Antibody mutations against a bacterial antibiotic biosynthesis monooxygenase

The surface in question is a patch of helices and loops, with a little adjoining strand, on a bacterial antibiotic biosynthesis monooxygenase. The binder is an antibody Fv. All structures and binding effects here come from computation, not measurement.

Target: MITRVVKLTIDSHHVEEFIKTFESKQKDIAKFAGCQKVELLYDVACPNILYTISHWDTEDHLQDYRDSGFFEDTWTTVKKLFAGKPEAWSLKQVEA

Starting binder: VH: DVQLQESGPSLVKPSQTLSLTCSVTGDSISKSFWSWIRKFPGNRLEYMGYVRKNGSAFYNPSLKSRISITRDTSKNQYYLDLNSVTTEDTATYYCANEILEYWGQGTLVTVSA VL: DIVLTQSPATLSVTPGNSVSLSCRASQSIKVNLHWYQQKSHESPRLLIKYADELVSGIPSRFRGRGRGTRFRLSINSVETEDFGMYFCQQSYSRILTFGGGTKLEIK

In silico complex, binder last:
């Protein structure tokens, strides 16, 4: 199980637009092979900083999603709304 | 409009390597991953594998020791090599995009002595 | 591998009547089931993606439904251009698999 965390710093004037766009895509992301869950969270202290958290059966499943045309089209659309460089981590639970 | 077209020999001898090319127009192959599928006599379809954006590939385990899928982004082409073929590899070979929405026309490859 | 079983193998129908084709998966594949039409000497044509999403340009007489292990493709008022082979395909696994097909033919 891979937990993918992405930190996005969104232009504060476009936070609602980003959330609406992500919510419209969220069910489609969950349809990818090996995707177990997708969540969108915001930083309580800095609500223009958003986190996506997704769970993938394997690294290859995550990589296939990231290599998809769906991801490319989505990323091209949403990156216009960024106010900072995205950061991402692919994590495993310690011990298994 | 994305278009795919298979090319290569229609006849291959047993024990040789079957080599096919898929030429893609209307989109860049560097944006997503791209697949090979084959259809045997009798209408059975088999997914063979795909090449990713980073050039690595995933192969159906039934073919893993014999198959190679590679690409050339400068030509907007990707390739199938299937080693050590037998008559059981006789099939129509298709290339297709990642969601199998756009397919090539298909090319029949016969493996015969 | 996830096995997809299509039934019936052949379905004879008079144009104007409606039909329903079945696809059963050997395990739950959620909604990751797609339907294709293939006519003689043509490449497969995607009709329905993700169980019930009609592909752009496909006539609305095609309808998909299902979830889990049981899926159906319906064709309301079959037209002469609808005759041919129909395949289901799953994308729940990275090893994509196809059903054995249903031949839709004129009665």
């Amino acid at each position: 199980m891979i937990t993918r965390v992405v930190k996005l710093t969104i232009d504060s004037h476009h936070v609602e637009e980003f959330i609406k766009t992500f919510e419209s895509k969220q069910k489609d992301i969950a349809k990818f092979a090996g995707c177990q869950k997708v969540e969108l969270l915001y930083d309580v202290a800095c609500p223009n900083i958003l986190y996506t958290i997704s769970h993938w059966d394997t690294e290859d499943h995550l990589q296939d999603y990231r290599d998809s045309g769906f991801f490319e089209d989505t990323w091209t659309t949403v990156k216009k709304l960024f106010a900072g460089k995205p950061e991402a981590w692919s994590l495993k639970q310690v011990e298994a | 409009d994305v278009q795919l077209q298979e090319s290569g020999p229609s006849l291959v001898k047993p024990s040789q390597t079957l080599s096919l090319t898929c030429s893609v127009t209307g989109d860049s192959i560097s944006k997503s991953f791209w697949s090979w599928i084959r259809k045997f006599p009798g209408n059975r379809l088999e997914y063979m594998g795909y090449v990713r954006k980073n050039g690595s590939a995933f192969y159906n385990p039934s073919l893993k020791s014999r198959i190679s899928i590679t690409r050339d982004t400068s030509k907007n082409q990707y390739y199938l090599d299937l080693n050590s073929v037998t008559t059981e590899d006789t099939a129509t070979y298709y290339c297709a995009n990642e969601i199998l929405e756009y397919w090539g026309q298909g090319t029949l490859v016969t493996v015969s002595a | 591998d996830i096995v997809l079983t299509q039934s019936p193998a052949t379905l004879s129908v008079t144009p104007g009547n409606s039909v329903s084709l079945s696809c059963r998966a050997s395990q739950s594949i959620k909604v990751n089931l797609h339907w294709y039409q293939q006519k003689s000497h043509e490449s497969p044509r995607l009709l329905i993606k993700y169980a019930d999403e009609l592909v752009s340009g496909i006539p609305s007489r095609f309808r998909g439904r299902g979830r889990g292990t049981r899926f159906r493709l319906s064709i309301n008022s079959v037209e002469t251009e609808d005759f041919g082979m129909y395949f289901c395909q799953q994308s729940y696994s990275r090893i994509l698999t196809f059903g054995g097909g249903t031949k839709l033919e004129i009665k």

The patch spans Lys31 to Gln36 and much of Asp57 to Glu72. Target residues have no prefix, while H: and L: mark the binder's heavy and light chains, each numbered sequentially. Every step mutates the reference, the best design so far, which is initially the starting binder.

1. Do H:K31E, H:Y50E and L:N32D make a better binder? No, a poorer one is predicted. They place acids in CDR-H1, CDR-H2 and CDR-L1. Repulsion from the patch's many carboxylates is plausible, but neither the start nor the variant docks reliably, so contacts cannot confirm it.

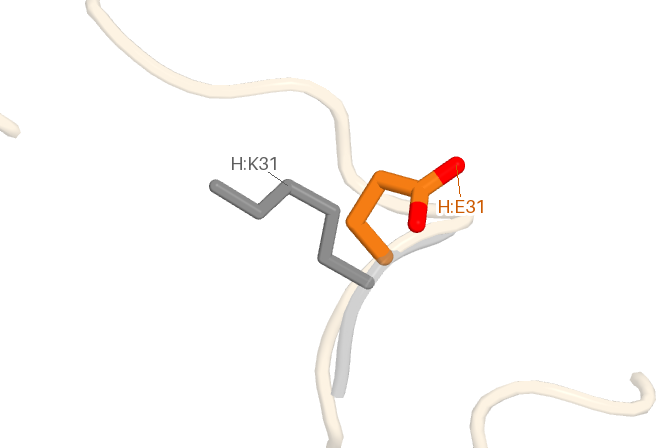
H:K31E, with the old binder laid onto the new pose and no target residue near enough to draw; close-ups show old side chains gray, new ones orange and target residues blue. The close-ups each come from a single predicted structure, whose polar contacts are dashed; a bond that most other predictions lack is treated as absent in the text.

2. Do H:Y50N and H:K53D damage binding? They do; predicted binding suffers. CDR-H2 loses an aromatic ring and swaps a positive charge for a negative one. Again there is no dependable pose to explain the result, and the start remains the reference.

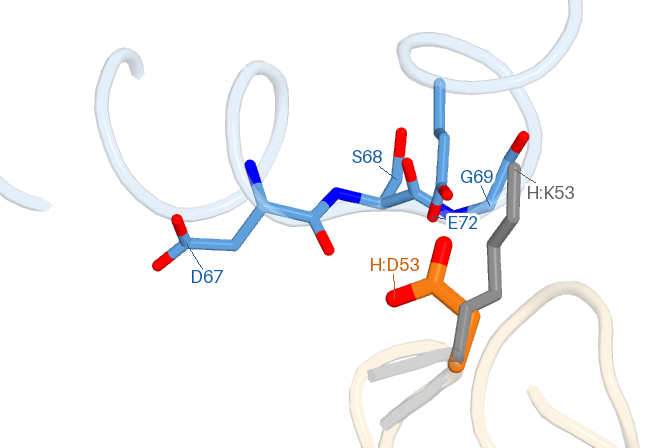
H:K53D near Asp67, Ser68, Gly69 and Glu72, with the old binder laid onto the new pose.

3. Does H:K53R make the binder stick better? Yes, modelled binding improves, and this becomes the reference. A credible pose emerges, in which H:Arg53 of CDR-H2 forms salt bridges with Asp67 and Glu72, rests against Asp67, and hydrogen-bonds to the backbone of Arg66 and Asp67. Lysine carries the same charge, so the gain probably reflects arginine's broad guanidinium group, which can donate hydrogen bonds in several directions.

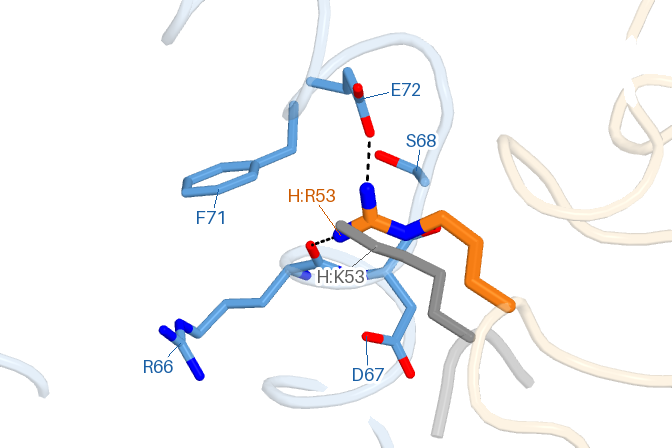
H:K53R beside Arg66, Asp67, Ser68, Phe71 and Glu72.

4. Would H:F33P, L:K30R and L:S91G together outperform the reference? Yes, by a wide predicted margin, and all three are kept. In CDR-L1, L:Lys30 only grazed Cys35 and Gln36, whereas L:Arg30 hydrogen-bonds to the Cys35 backbone and pairs with Asp57. In CDR-H1, H:Phe33 lay against Asp64 and Asp67; the smaller proline just brushes Asp67, Ser68 and Gly69. L:Gly91 skims Ala33, as serine did. Elsewhere, H:Arg53 gains packing on Glu72, L:Asn32 on Ala33 and L:Glu53 on Lys31, while H:Arg52 loses its salt bridge to Asp64 and L:Arg94 leaves His61. The new arginine is an attractive explanation, but no mutation is isolated.

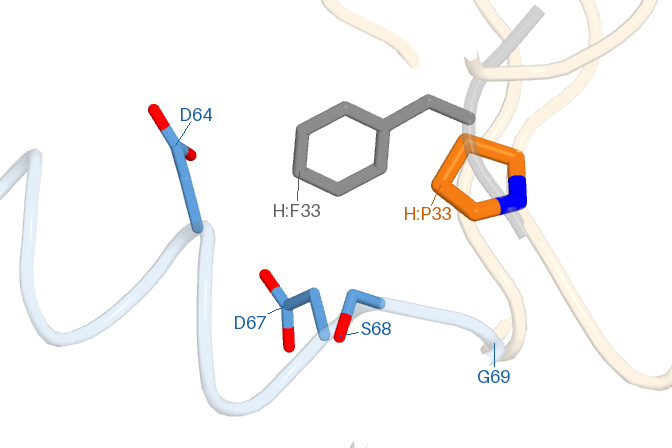
H:F33P beside Asp64, Asp67, Ser68 and Gly69.

5. Is binding worse or better with L:G91L? Neither; the prediction is about the same, and glycine stays. Both residues make only glancing contact with Ala33, suggesting that this CDR-L3 position has room for bulk but gains little from it.

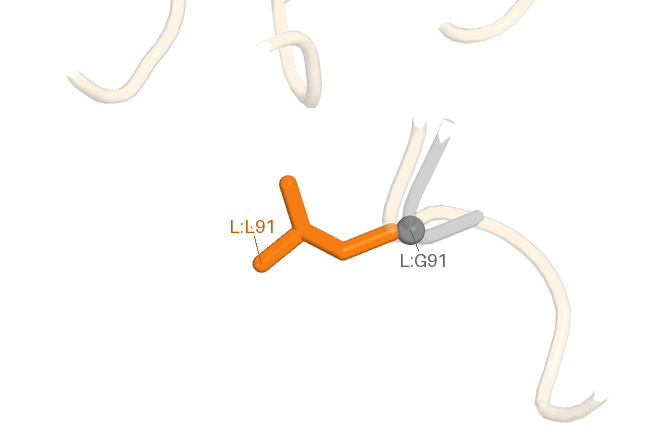
L:G91L, with no target residue near enough to draw.

6. Do H:R53Y, L:N32W and L:Y50Q sacrifice binding strength? Yes, the predicted loss is large, and no reliable pose remains. Tyrosine cannot reproduce the salt bridge from H:Arg53 to Glu72. Tryptophan may crowd Ala33, where L:Asn32 sat, and glutamine removes the CDR-L2 ring that lay against Lys31. Any of these could contribute.

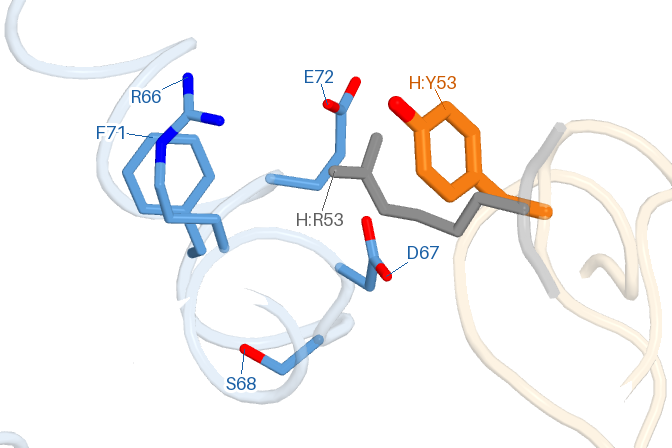
H:R53Y laid onto the earlier pose, beside Arg66, Asp67, Ser68, Phe71 and Glu72.

7. Do H:K31H, H:R53L and L:Y50V give a better binder? No, a much poorer one is predicted, with uncertain placement. H:Lys31 only skirted Ser68, Gly69 and Glu72, so the other losses look more serious. Leucine offers neither the charge nor the hydrogen-bond donors of H:Arg53, and valine has less reach than L:Tyr50 toward the target's Lys31.

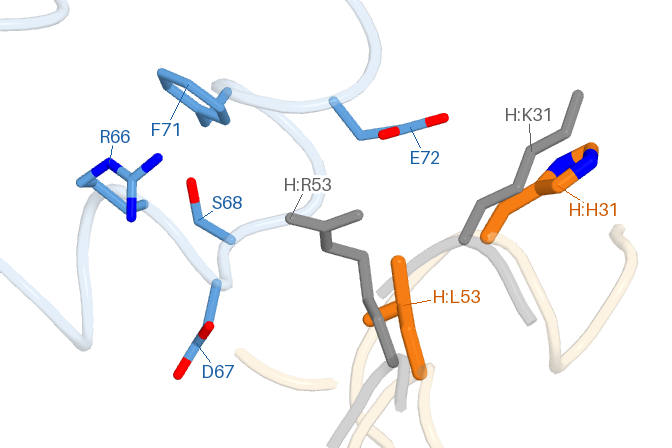
H:R53L and H:K31H laid onto the earlier pose, with Arg66, Asp67, Ser68, Phe71 and Glu72.

8. Do H:K31R, H:P33Q and L:I29V damage binding? They do; computed binding falls sharply and the pose becomes unreliable. The old contacts explain little: both heavy-chain residues met the target lightly, and L:Ile29 had no lasting contact. Proline's rigidity or isoleucine's bulk may help shape their loops.

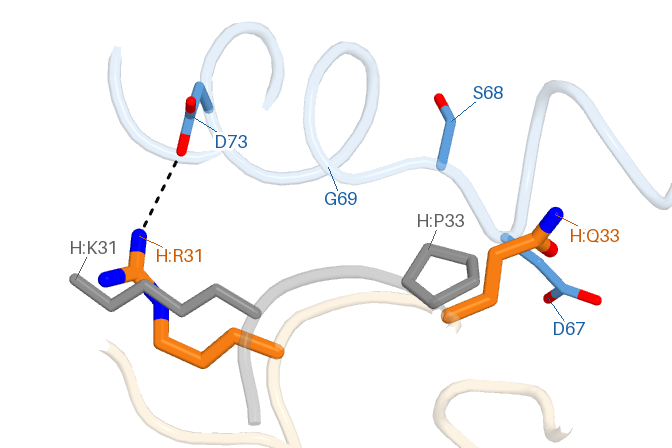
H:K31R and H:P33Q, with Asp67, Ser68, Gly69 and Asp73.

9. Do L:R30L, L:Y92L and L:R94H make the binder stick better? No, predicted binding is far worse, without a convincing pose. L:Arg30 held Asp57 and the Cys35 backbone. In CDR-L3, L:Tyr92 hydrogen-bonded to Asp57 and met His61 through packing and a backbone hydrogen bond, while L:Arg94 bridged Asp60 and Asp64. Leucine side chains cannot hydrogen-bond, and histidine is short and mostly neutral, so this acidic stretch probably loses several partners at once.

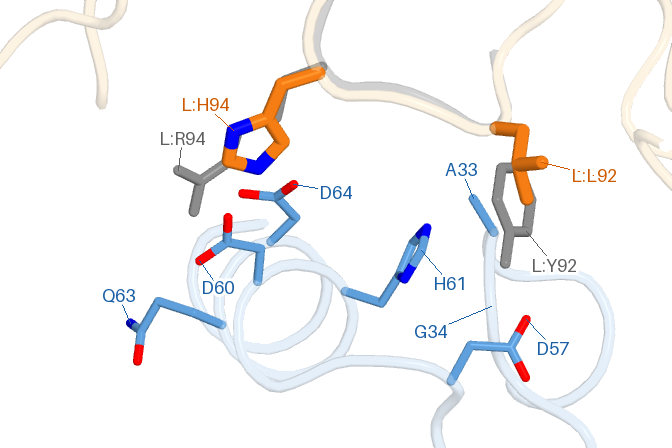
L:Y92L and L:R94H laid onto the earlier pose, with residues including Asp57, Asp60, His61 and Asp64.

10. Would L:L96P outperform the reference? No, it is expected to underperform. Neither residue keeps contact with the target, so the effect is presumably indirect. Proline restricts the backbone and could disturb CDR-L3, which carries L:Tyr92 and L:Arg94.

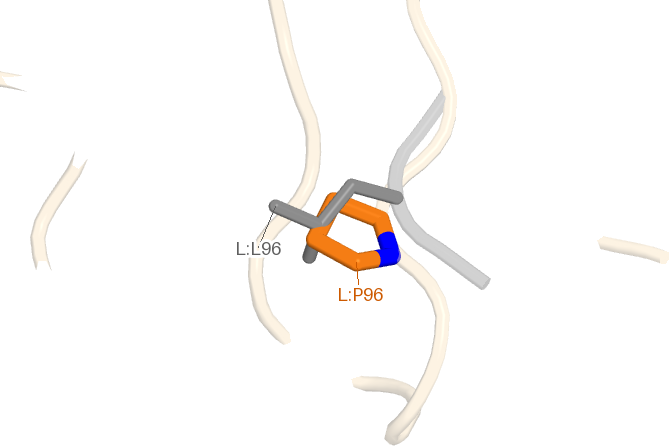
L:L96P, with no target residue near enough to draw.

11. Is binding worse or better with H:R53K, L:R30K and L:G91S? Much worse, in the prediction. These reversions leave H:Pro33 as the only change from the start. H:Lys53 still meets Asp67 and pairs with Glu72, but lacks arginine's backbone hydrogen bonds. L:Lys30 keeps the Cys35 bond but misses Asp57, and L:Ser91 still skims Ala33. The L:Tyr92 bond to Asp57 goes, as does packing by L:Asn32 and L:Glu53. New contacts, from H:Arg52 to Asp64 and from L:Val31 and L:Asn32 to Lys31, do not compensate. Since charge is conserved, arginine's reach and bonding geometry seem to matter.

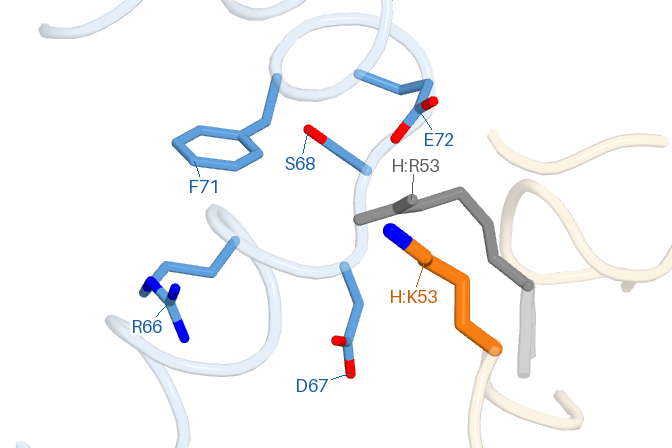
H:R53K beside Arg66, Asp67, Ser68, Phe71 and Glu72.

12. Do H:R52Y and L:R30Y sacrifice binding strength? Yes, heavily, according to the model, which no longer places the binder with confidence. H:Arg52 paired with Asp67, and L:Arg30 with Asp57. Tyrosine can donate a hydrogen bond but is uncharged, so losing both salt bridges is a likely cause.

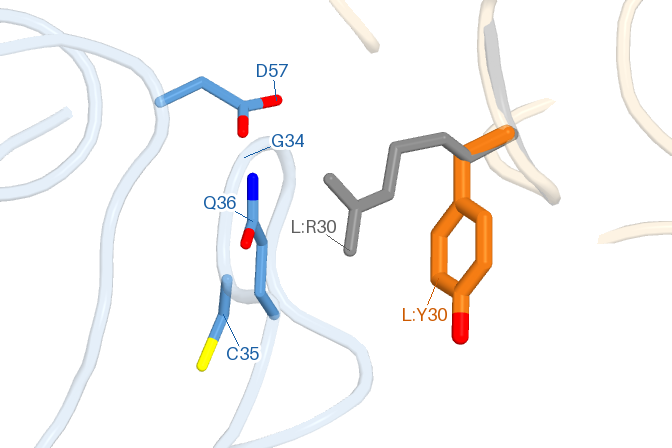
L:R30Y laid onto the earlier pose, beside Gly34, Cys35, Gln36 and Asp57.

13. Do H:E98K and L:N32Q make a better binder? No, a far poorer one is predicted. In CDR-H3, H:Glu98 lay against Ser68 and hydrogen-bonded to the Gly69 backbone; lysine merely grazes Asp64. L:Gln32 retains the Ala33 packing and adds a bond to the Lys31 backbone. However, the pose shifts, separating H:Arg53 from the Arg66 backbone and L:Glu53 from Lys31. Glutamate can accept a hydrogen bond from a backbone amide and a lysine side chain cannot, which may explain why extra positive charge fails here.

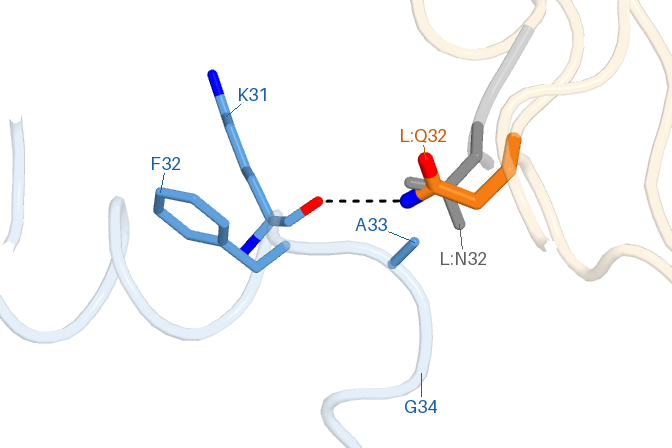
L:N32Q beside Lys31, Phe32, Ala33 and Gly34.

14. Do H:N54D and H:I99S damage binding? They do not; predicted binding improves, and the pair enters the reference. Neither position holds a steady target contact before or after, so contacts do not explain the gain. Their neighbors H:Arg53 and H:Glu98 might be better positioned, but that is conjecture.

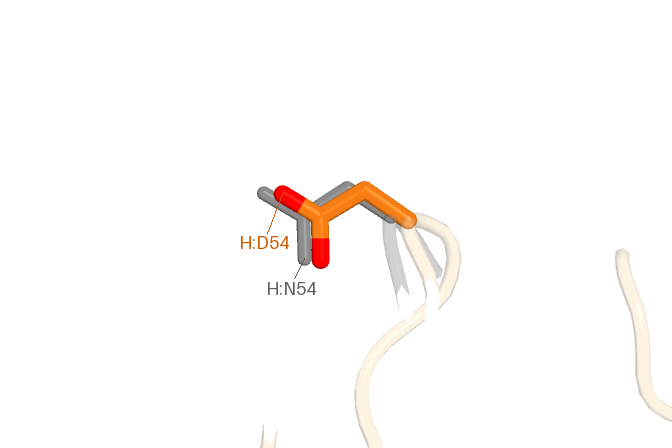
H:N54D, with no target residue near enough to draw.

15. Do H:E98G, L:R30A and L:R94S make the binder stick better? No, modelled binding is much weaker, and the pose is no longer trustworthy. In this reference, L:Arg30 rests on Gln36 and pairs with Asp57, L:Arg94 bridges Asp60 and Asp64, and H:Glu98 holds Ser68 and Gly69. The small, neutral replacements probably give up all three attachments.

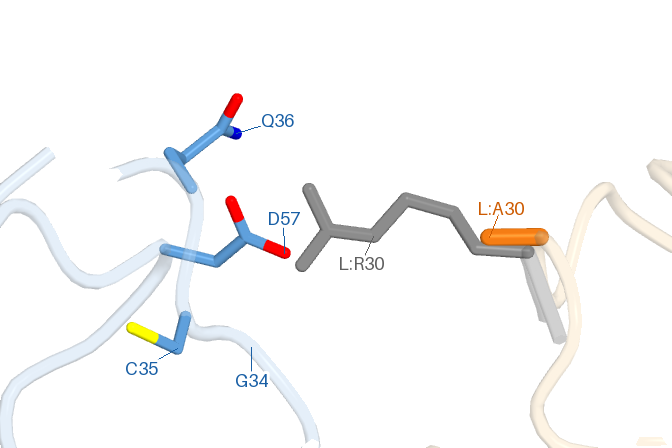
L:R30A laid onto the earlier pose, beside Gly34, Cys35, Gln36 and Asp57.

The best design comes from step 14 and carries H:F33P, H:K53R, H:N54D, H:I99S, L:K30R and L:S91G. It is predicted to bind far better than the start, with moderate confidence in the interface.

Final binder: VH: DVQLQESGPSLVKPSQTLSLTCSVTGDSISKSPWSWIRKFPGNRLEYMGYVRRDGSAFYNPSLKSRISITRDTSKNQYYLDLNSVTTEDTATYYCANESLEYWGQGTLVTVSA VL: DIVLTQSPATLSVTPGNSVSLSCRASQSIRVNLHWYQQKSHESPRLLIKYADELVSGIPSRFRGRGRGTRFRLSINSVETEDFGMYFCQQGYSRILTFGGGTKLEIK

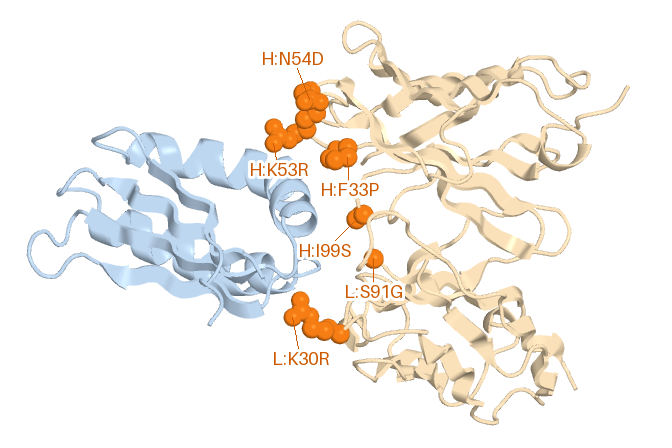
The final complex, with the target pale blue, the binder pale orange and side chains that differ from the start as orange spheres.

The predictions favor arginines facing the target's acids: H:Arg53 at Glu72 and the Arg66–Asp67 backbone, H:Arg52 at Asp67, L:Arg30 at Asp57, and L:Arg94 at Asp60 and Asp64. Only H:Arg53 is supported by a single mutation; the others rest on contacts and combined changes. Around them, the model favors a hydrogen-bond acceptor, H:Glu98, at Gly69, and a polar aromatic, L:Tyr92, at Asp57 and His61. Compact H:Pro33 and L:Asn32 sit against Ser68 and Ala33, while the ring of L:Tyr50 and the acid of L:Glu53 meet Lys31. L:Gly91 can give way to leucine. The predictions discourage replacing the arginines with neutral residues, using lysine for H:Arg53 and L:Arg30, putting proline in place of L:Leu96, or adding positive charge without regard to its local partner.